The target is the Rho-binding antiterminator from the endosymbiont of an unidentified scaly snail, isolate Monju.

Target sequence: MHSELEQLVMHSFRGWVYWLGHAGETACEGRLLDLRVRDGVEYLVLDTSGGRCEVRLDRLRQIVDPAGRVCWRQKTDTQEAGDVTG

Starting nanobody, numbered sequentially: QVQLQESGGGLVMTGGSLRLSCAVSGRTSGIIFMAWFRQAPGKEREFVSGMLLGIGTTYSADSVKDRFTISRDKTKNTVYLQMNSLKPEDTAVYYCAAVSGMITIERISESDFNYWGQGTQVTVSS

Structure prediction before any mutation:
């Protein structure tokens, strides 16, 4: 279920995005541009100061607004729904 | 512009405790990670402890992880380093630093940090 994330993208949300990247825990500030599917895997597309970045939804952890409020959090507590299936 | 100002350094005996403060002012909305570094005479500046501001996760160098704790007070825009069980090897100038943009925790580097304080001296005597 991505309705909250889709809403953030539709409103061009800008904030802090936290994910588990290949090299470890990664955080950046950016604008949410799009949700895309490639080869069955869902991605969040970000516009950051370092350029465009794609984050797998199953590795995305949190999105936080500039005031520090959590606007989206990955669901991690169920046996079969521990990741966002893409 | 972001300005960082350290305080709380001084002379302390081995085994003692000290709390450093870093006041953050200016346009702070882009700051995602704050950290303490230290530099002993004749040595390279090294990472001590850091915090992801949005989610609050903290990271510390192995040499200090059981003795030093980073924290912050959102209402005062202040980050702290609580240093316990101090040793002469902890003697250094301590710097507060901040990241704007992006950081990867497994690869923390001085070059990731956009803003630096002027430093505060900590001296641990035997």
């Amino acid at each position: 279920m991505h309705s909250e994330l889709e809403q953030l993208v539709m409103h061009s949300f800008r904030g802090w995005v936290y994910w588990l990247g290949h090299a470890g825990e990664t955080a950046c500030e950016g604008r949410l541009l799009d949700l895309r599917v490639r080869d069955g895997v869902e991605y969040l597309v970000l516009d950051t100061s370092g350029g465009r970045c794609e984050v797998r939804l199953d590795r995305l952890r949190q999105i936080v607004d500039p005031a520090g409020r959590v606007c989206w959090r990955q669901k991690t507590d169920t046996q079969e729904a521990g990741d966002v299936t893409g | 512009q972001v300005q960082l100002q350290e305080s709380g350094g001084g002379l302390v005996m081995t085994g003692g405790s000290l709390r450093l403060s870093c006041a953050v002012s200016g346009r702070t909305s882009g700051i995602i990670f704050m950290a303490w570094f230290r530099q002993a005479p004749g040595k390279e500046r090294e990472f001590v402890s850091g915090m992801l501001l949005g989610i609050g996760t903290t990271y510390s160098a192995d040499s200090v992880k059981d003795r030093f704790t980073i924290s912050r007070d959102k209402t005062k825009n202040t980050v702290y380093l609580q240093m316990n069980s101090l040793k002469p090897e902890d003697t250094a100038v301590y710097y507060c630093a901040a990241v704007s943009g992006m950081i990867t925790i497994e690869r923390i580097s001085e070059s990731d940090f956009n803003y630096w304080g002027q430093g505060t001296q900590v001296t641990v005597s035997s």

Every structure and outcome here is a computed prediction, with no laboratory measurement behind it.

With L52->Q + I55->V, the modelled interface deteriorates. Both original CDR2 side chains lie against target Y18, and I55 also reaches target Q62. The mutant has no reliable docking, perhaps because a polar amide and a shorter branch cover the aromatic ring less well.

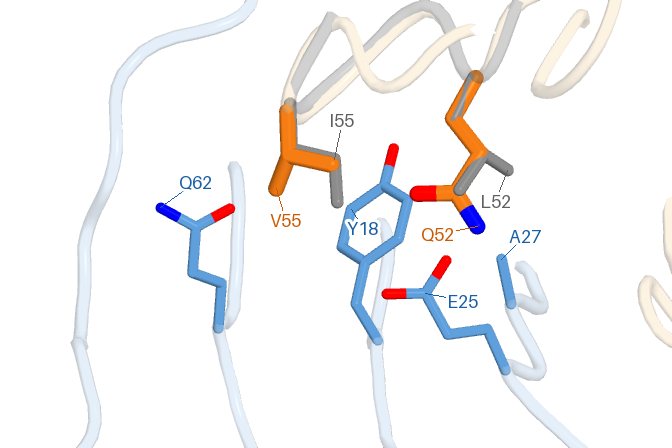
L52->Q + I55->V overlaid on the earlier pose near target Y18 and Q62, with old side chains gray, new ones orange and target residues blue. Each close-up shows one of several predicted models, with close polar atoms joined by dashes; some don't hold up in repeat predictions, and the text doesn't count them.

S29->T + T104->L is predicted to be deleterious. In CDR1, S29 only grazes target W16, whereas T104 in CDR3 rests against target A23 and G24 and hydrogen-bonds to target T26. Leucine has no hydroxyl to offer, which may be why the placement becomes uncertain.

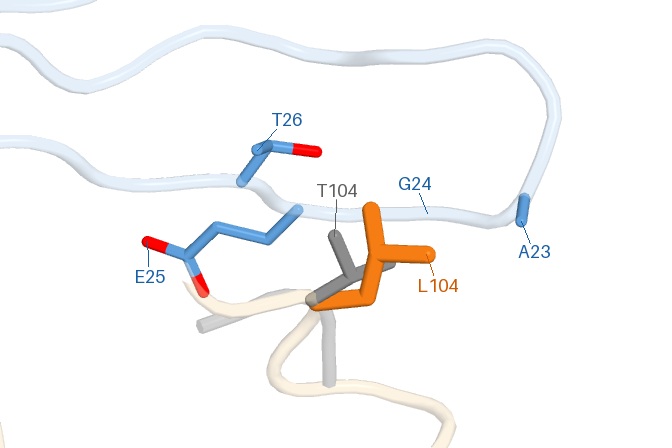
T104->L beside target A23, G24 and T26.

T104->N + E106->L also comes out behind in the prediction. Both original residues contact target A23 and G24, and the mutant finds no clear position. Asparagine can form hydrogen bonds, but its geometry differs from threonine's; removing the glutamate could equally be responsible.

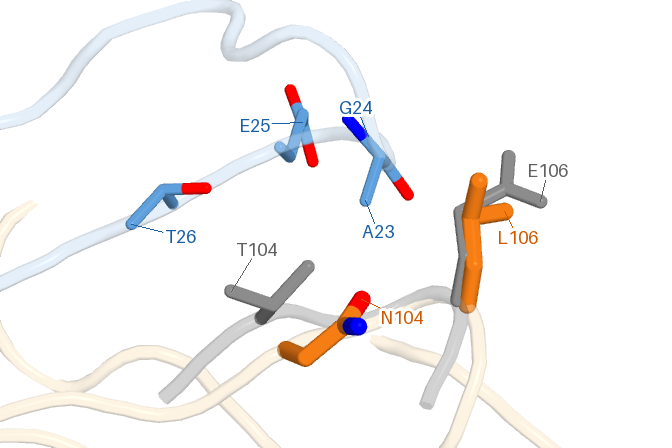
T104->N + E106->L overlaid on the earlier pose near target A23 to T26.

The predicted effect of G54->T + G101->L is negative. Both glycines bond through their backbones, G54 to target Y18 and G101 to the main chain of target E29. Branched side chains may crowd or bend these bonds, though the unsettled model cannot show which.

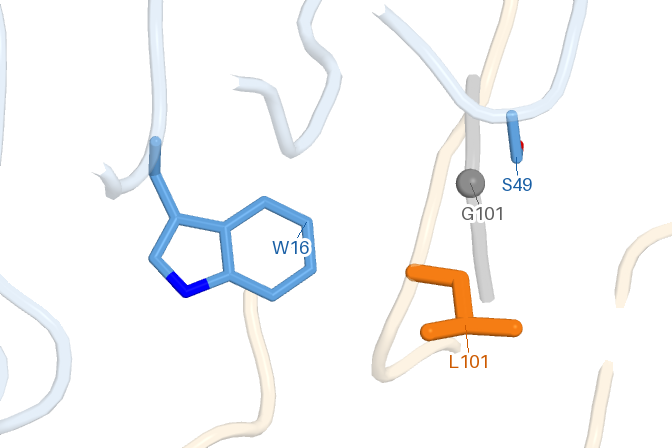
G101->L with target W16 and S49.

I32->D + I55->L + E106->N is predicted to bind worse. The binder's I32 nestles against target W16, A27 and C28, a largely nonpolar patch where a carboxylate would probably be costly to bury. The changes facing target Y18 and G24 may also contribute to the loss of a defined complex.

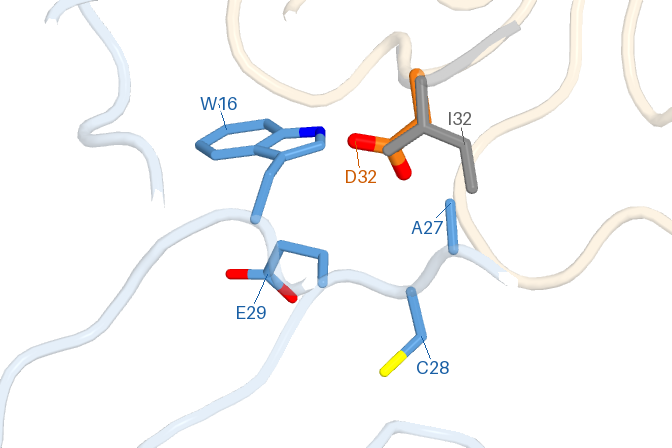
I32->D overlaid on the earlier pose near target W16, A27 and C28.

I32->L + E106->G falls behind in the prediction, with no dependable docking. Leucine keeps the hydrocarbon character facing target A27, while glycine removes the side chain beside target A23 and G24 and loosens the backbone. The latter is the more drastic change and the likelier cause.

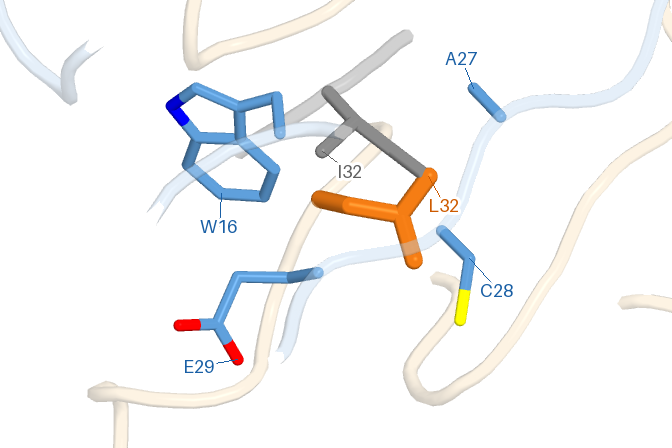
I32->L beside target W16, A27 and C28.

With L53->V + G54->R, the modelled interface improves, and this mutant becomes the running best. The binder's L53 merely brushes target Y18, and valine makes no lasting contact. R54 trades glycine's bond to target Y18 for contact with target W16 and a hydrogen bond to the backbone of target P66, while binder I55 loses touch with target Q62. Arginine's reach probably explains the gain: it can lie along an indole and still donate to a carbonyl.

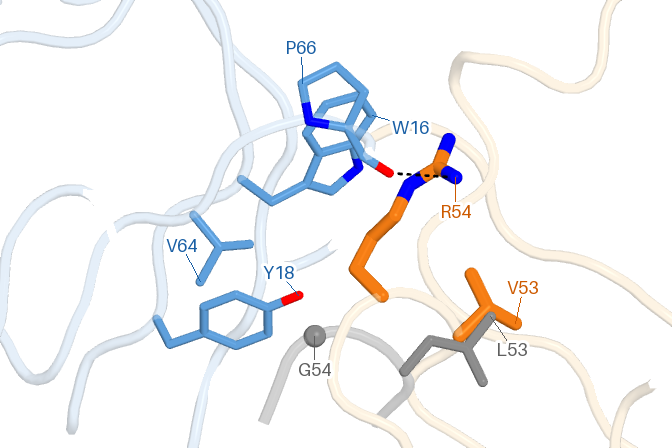
L53->V + G54->R near target W16, Y18, V64 and P66.

G30->N + R54->D + E106->D is predicted to be strongly deleterious, and no trustworthy complex forms. G30 only skims target W16 and E29. Aspartate at 54 lacks arginine's length and hydrogen-bond donors, and at 106 it may fall short of the target E25 backbone, to which glutamate now bonds.

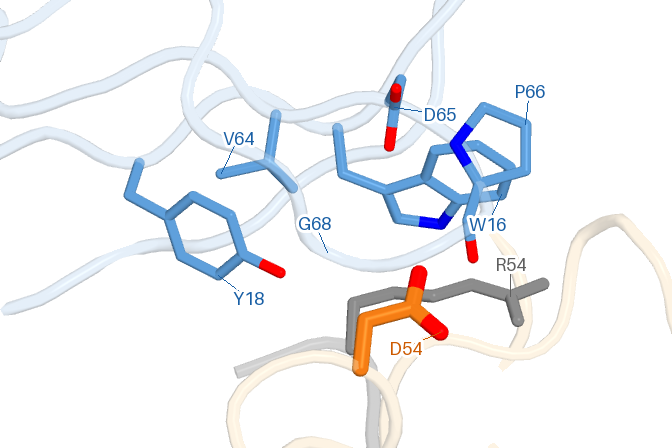
R54->D overlaid on the earlier pose near target W16, D65 and P66.

L52->F + M102->R comes out far behind in the prediction. L52 adjoins target Y18, and M102 in CDR3 lies among target W19, T26, C28 and C53. Both replacements are larger, but without a settled pose the contacts do not explain the setback.

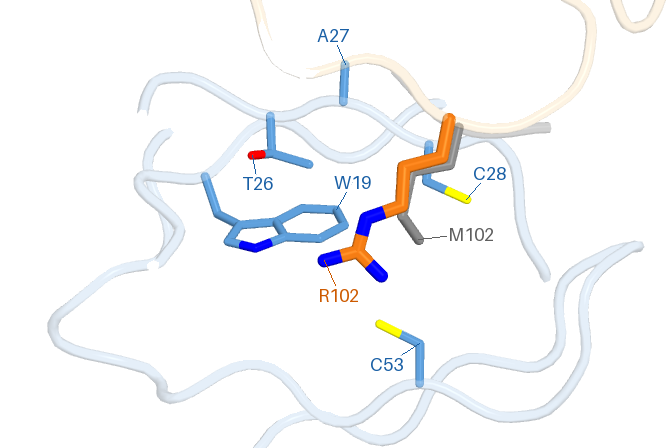
M102->R among target W19, T26, C28 and C53.

Under I32->W + I55->Y, the modelled interface deteriorates sharply. The isoleucines sit against target W16, A27 and C28 and against target Y18, respectively. Large, rigid rings may not fit these spaces, which would account for the uncertain placement.

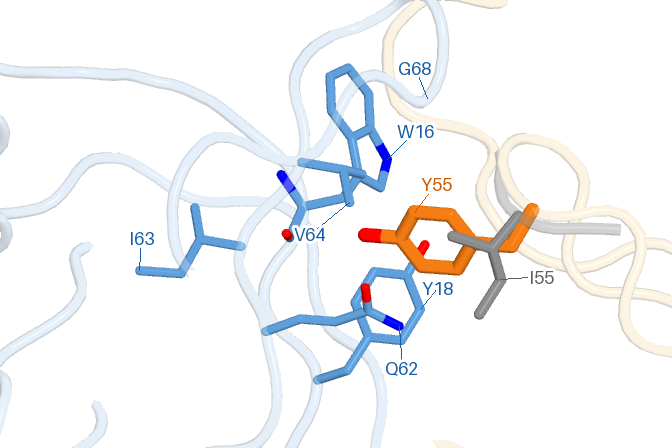
I55->Y overlaid on the earlier pose near target Y18, Q62 and V64.

M102->R + R107->L is predicted to be beneficial and is carried forward. R102 keeps methionine's contacts with target W19, T26 and C28 but not C53, its long stem plausibly serving as a nonpolar surface. L107 meets target A23, where arginine had no stable partner. That added hydrophobic contact may supply the gain, although neither mutation is tested alone.

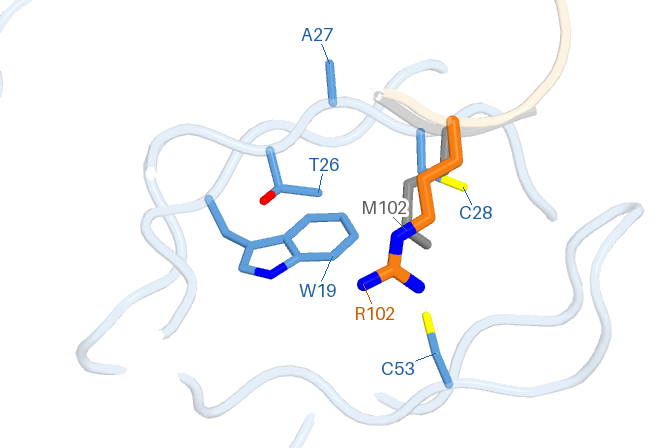
M102->R beside target W19, T26 and C28.

R54->K + I55->V + Y59->F is predicted to bind much worse, with no well-defined docking. Each conservative CDR2 change removes something. Lysine lacks the flat guanidinium group of the side chain bridging target W16 and P66, valine offers less surface to target Y18 and V64, and phenylalanine cannot make tyrosine's hydrogen bond to target E25. Any of these losses could matter.

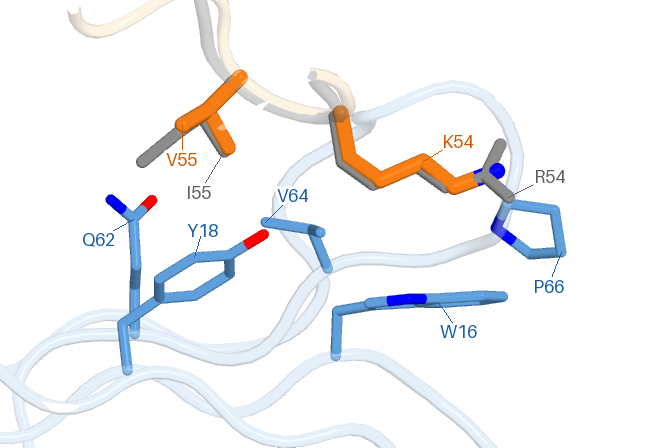
R54->K + I55->V overlaid on the earlier pose near target W16, Y18, V64 and P66.

For L52->F + D112->T, the predicted effect is positive, giving a new running best. F52 retains the contact with target Y18 and extends to target A27, while binder R54 settles more closely against target P66. Position 112 in CDR3 has no steady contact before or after, so the broader ring is the likelier contributor. F52 and R102 now coexist, suggesting that their earlier setback depended on the surrounding sequence, which differed at 107 and 112.

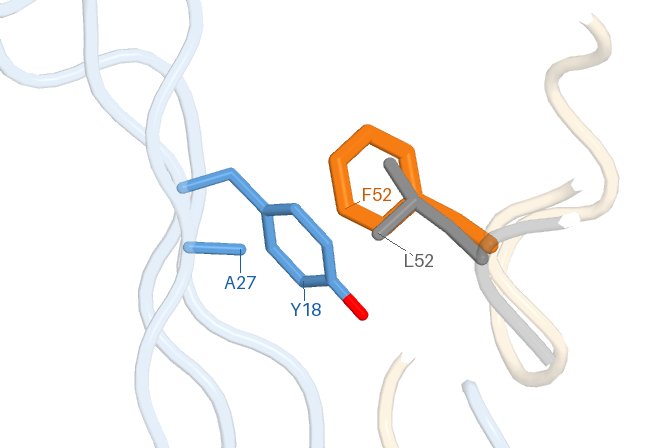
L52->F beside target Y18 and A27.

G30->L + I31->L + I32->L comes out ahead in the prediction and is kept. L30 and L31 only brush target W16. L32 holds target A27 but gives up isoleucine's contacts with W16 and C28, and binder R102 loses target T26. These reduced contacts do not explain the gain; the shape of CDR1 might.

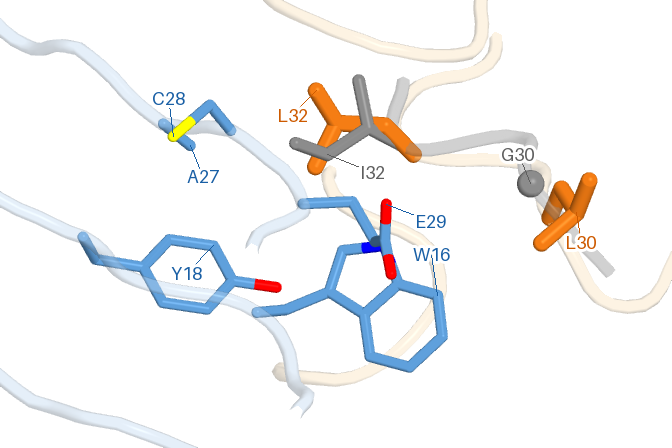
G30->L + I32->L near target W16, A27 and E29.

L32->D + F52->Y + L107->P has a strongly negative predicted effect, leaving the binder without a reliable position. Aspartate and tyrosine bring polar groups to the two side chains covering target A27. Proline replaces the leucine touching target A23 and may also distort CDR3.

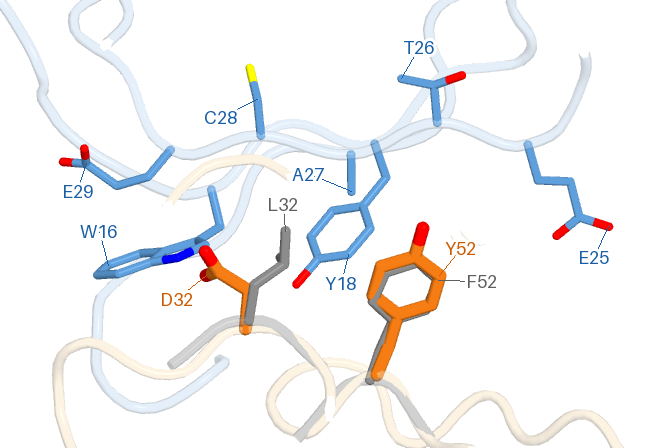
L32->D + F52->Y overlaid on the earlier pose near target Y18 and A27.

R102->F + T104->G is predicted to bind far worse, although the complex remains defined. F102 keeps target W19 and C28 and regains T26, but G104 loses threonine's hydrogen bond and only grazes the target. Binder I105 and E106 form new backbone bonds with target A23, which E106 also lies against. Meanwhile E106 loses both its bond to target E25 and the unfavorable closeness of their charges, and binder R54 leaves target V64. Removing the threonine anchor may let CDR3 slip, and the new bonds apparently do not compensate.

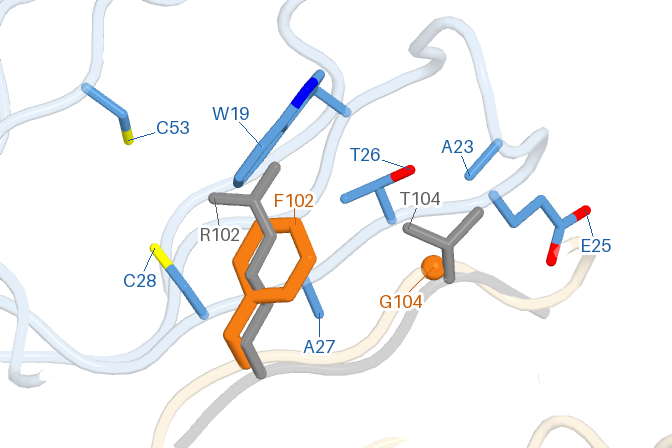
R102->F + T104->G near target W19, A23, T26 and C28.

I103->Q + L107->K ends up far behind in the prediction, with its docking unresolved. I103 pairs backbone to backbone with target A27. Glutamine could do the same, but it favors an extended strand less than isoleucine does, and lysine returns a charge to the position facing target A23.

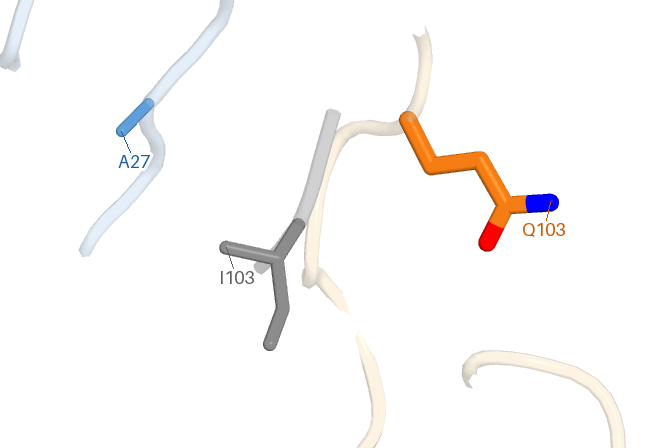
I103->Q overlaid on the earlier pose beside target A27.

The best design overall is the mutant that introduced the CDR1 leucines. It carries G30->L + I31->L + I32->L + L52->F + L53->V + G54->R + M102->R + R107->L + D112->T, has a confidently modelled interface and is predicted to bind far better than the start.

Final sequence: QVQLQESGGGLVMTGGSLRLSCAVSGRTSLLLFMAWFRQAPGKEREFVSGMFVRIGTTYSADSVKDRFTISRDKTKNTVYLQMNSLKPEDTAVYYCAAVSGRITIELISESTFNYWGQGTQVTVSS

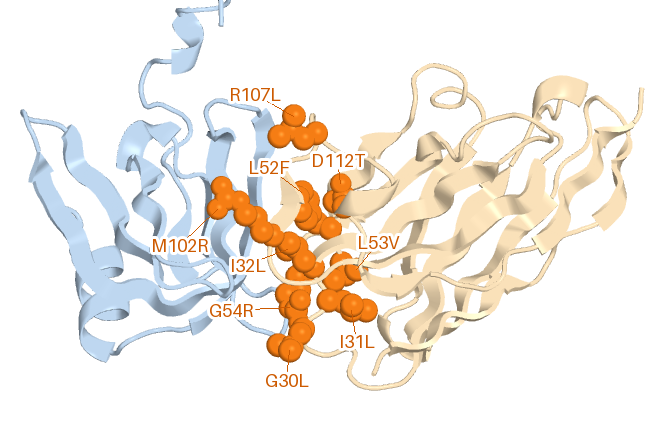
The final complex, with the target pale blue, the binder pale orange and side chains differing from the start as orange spheres.

For this target, the predictions favor a CDR3 that runs along an exposed strand, with binder G101, I103 and I105 making backbone bonds to target E29, A27 and E25. Around that pairing they favor threonine at 104 to bond with target T26, a long side chain at 102 against target W19 and C28, and leucine at 107 beside target A23. Glutamate at 106 bonds to the backbone of target E25, and despite their like charges, every mutant replacing it falls behind.

In the other loops, the predictions favor nonpolar L32, F52 and I55 over target A27, Y18 and V64, arginine at 54 spanning target W16 to the P66 loop, and tyrosine at 59 bonding to target E25. They weigh against aspartate at 32 or 54, large rings at 32 and 55, shortening I55, and replacing T104. Because every mutant combines several mutations, these preferences remain inferences and may shift with the surrounding sequence.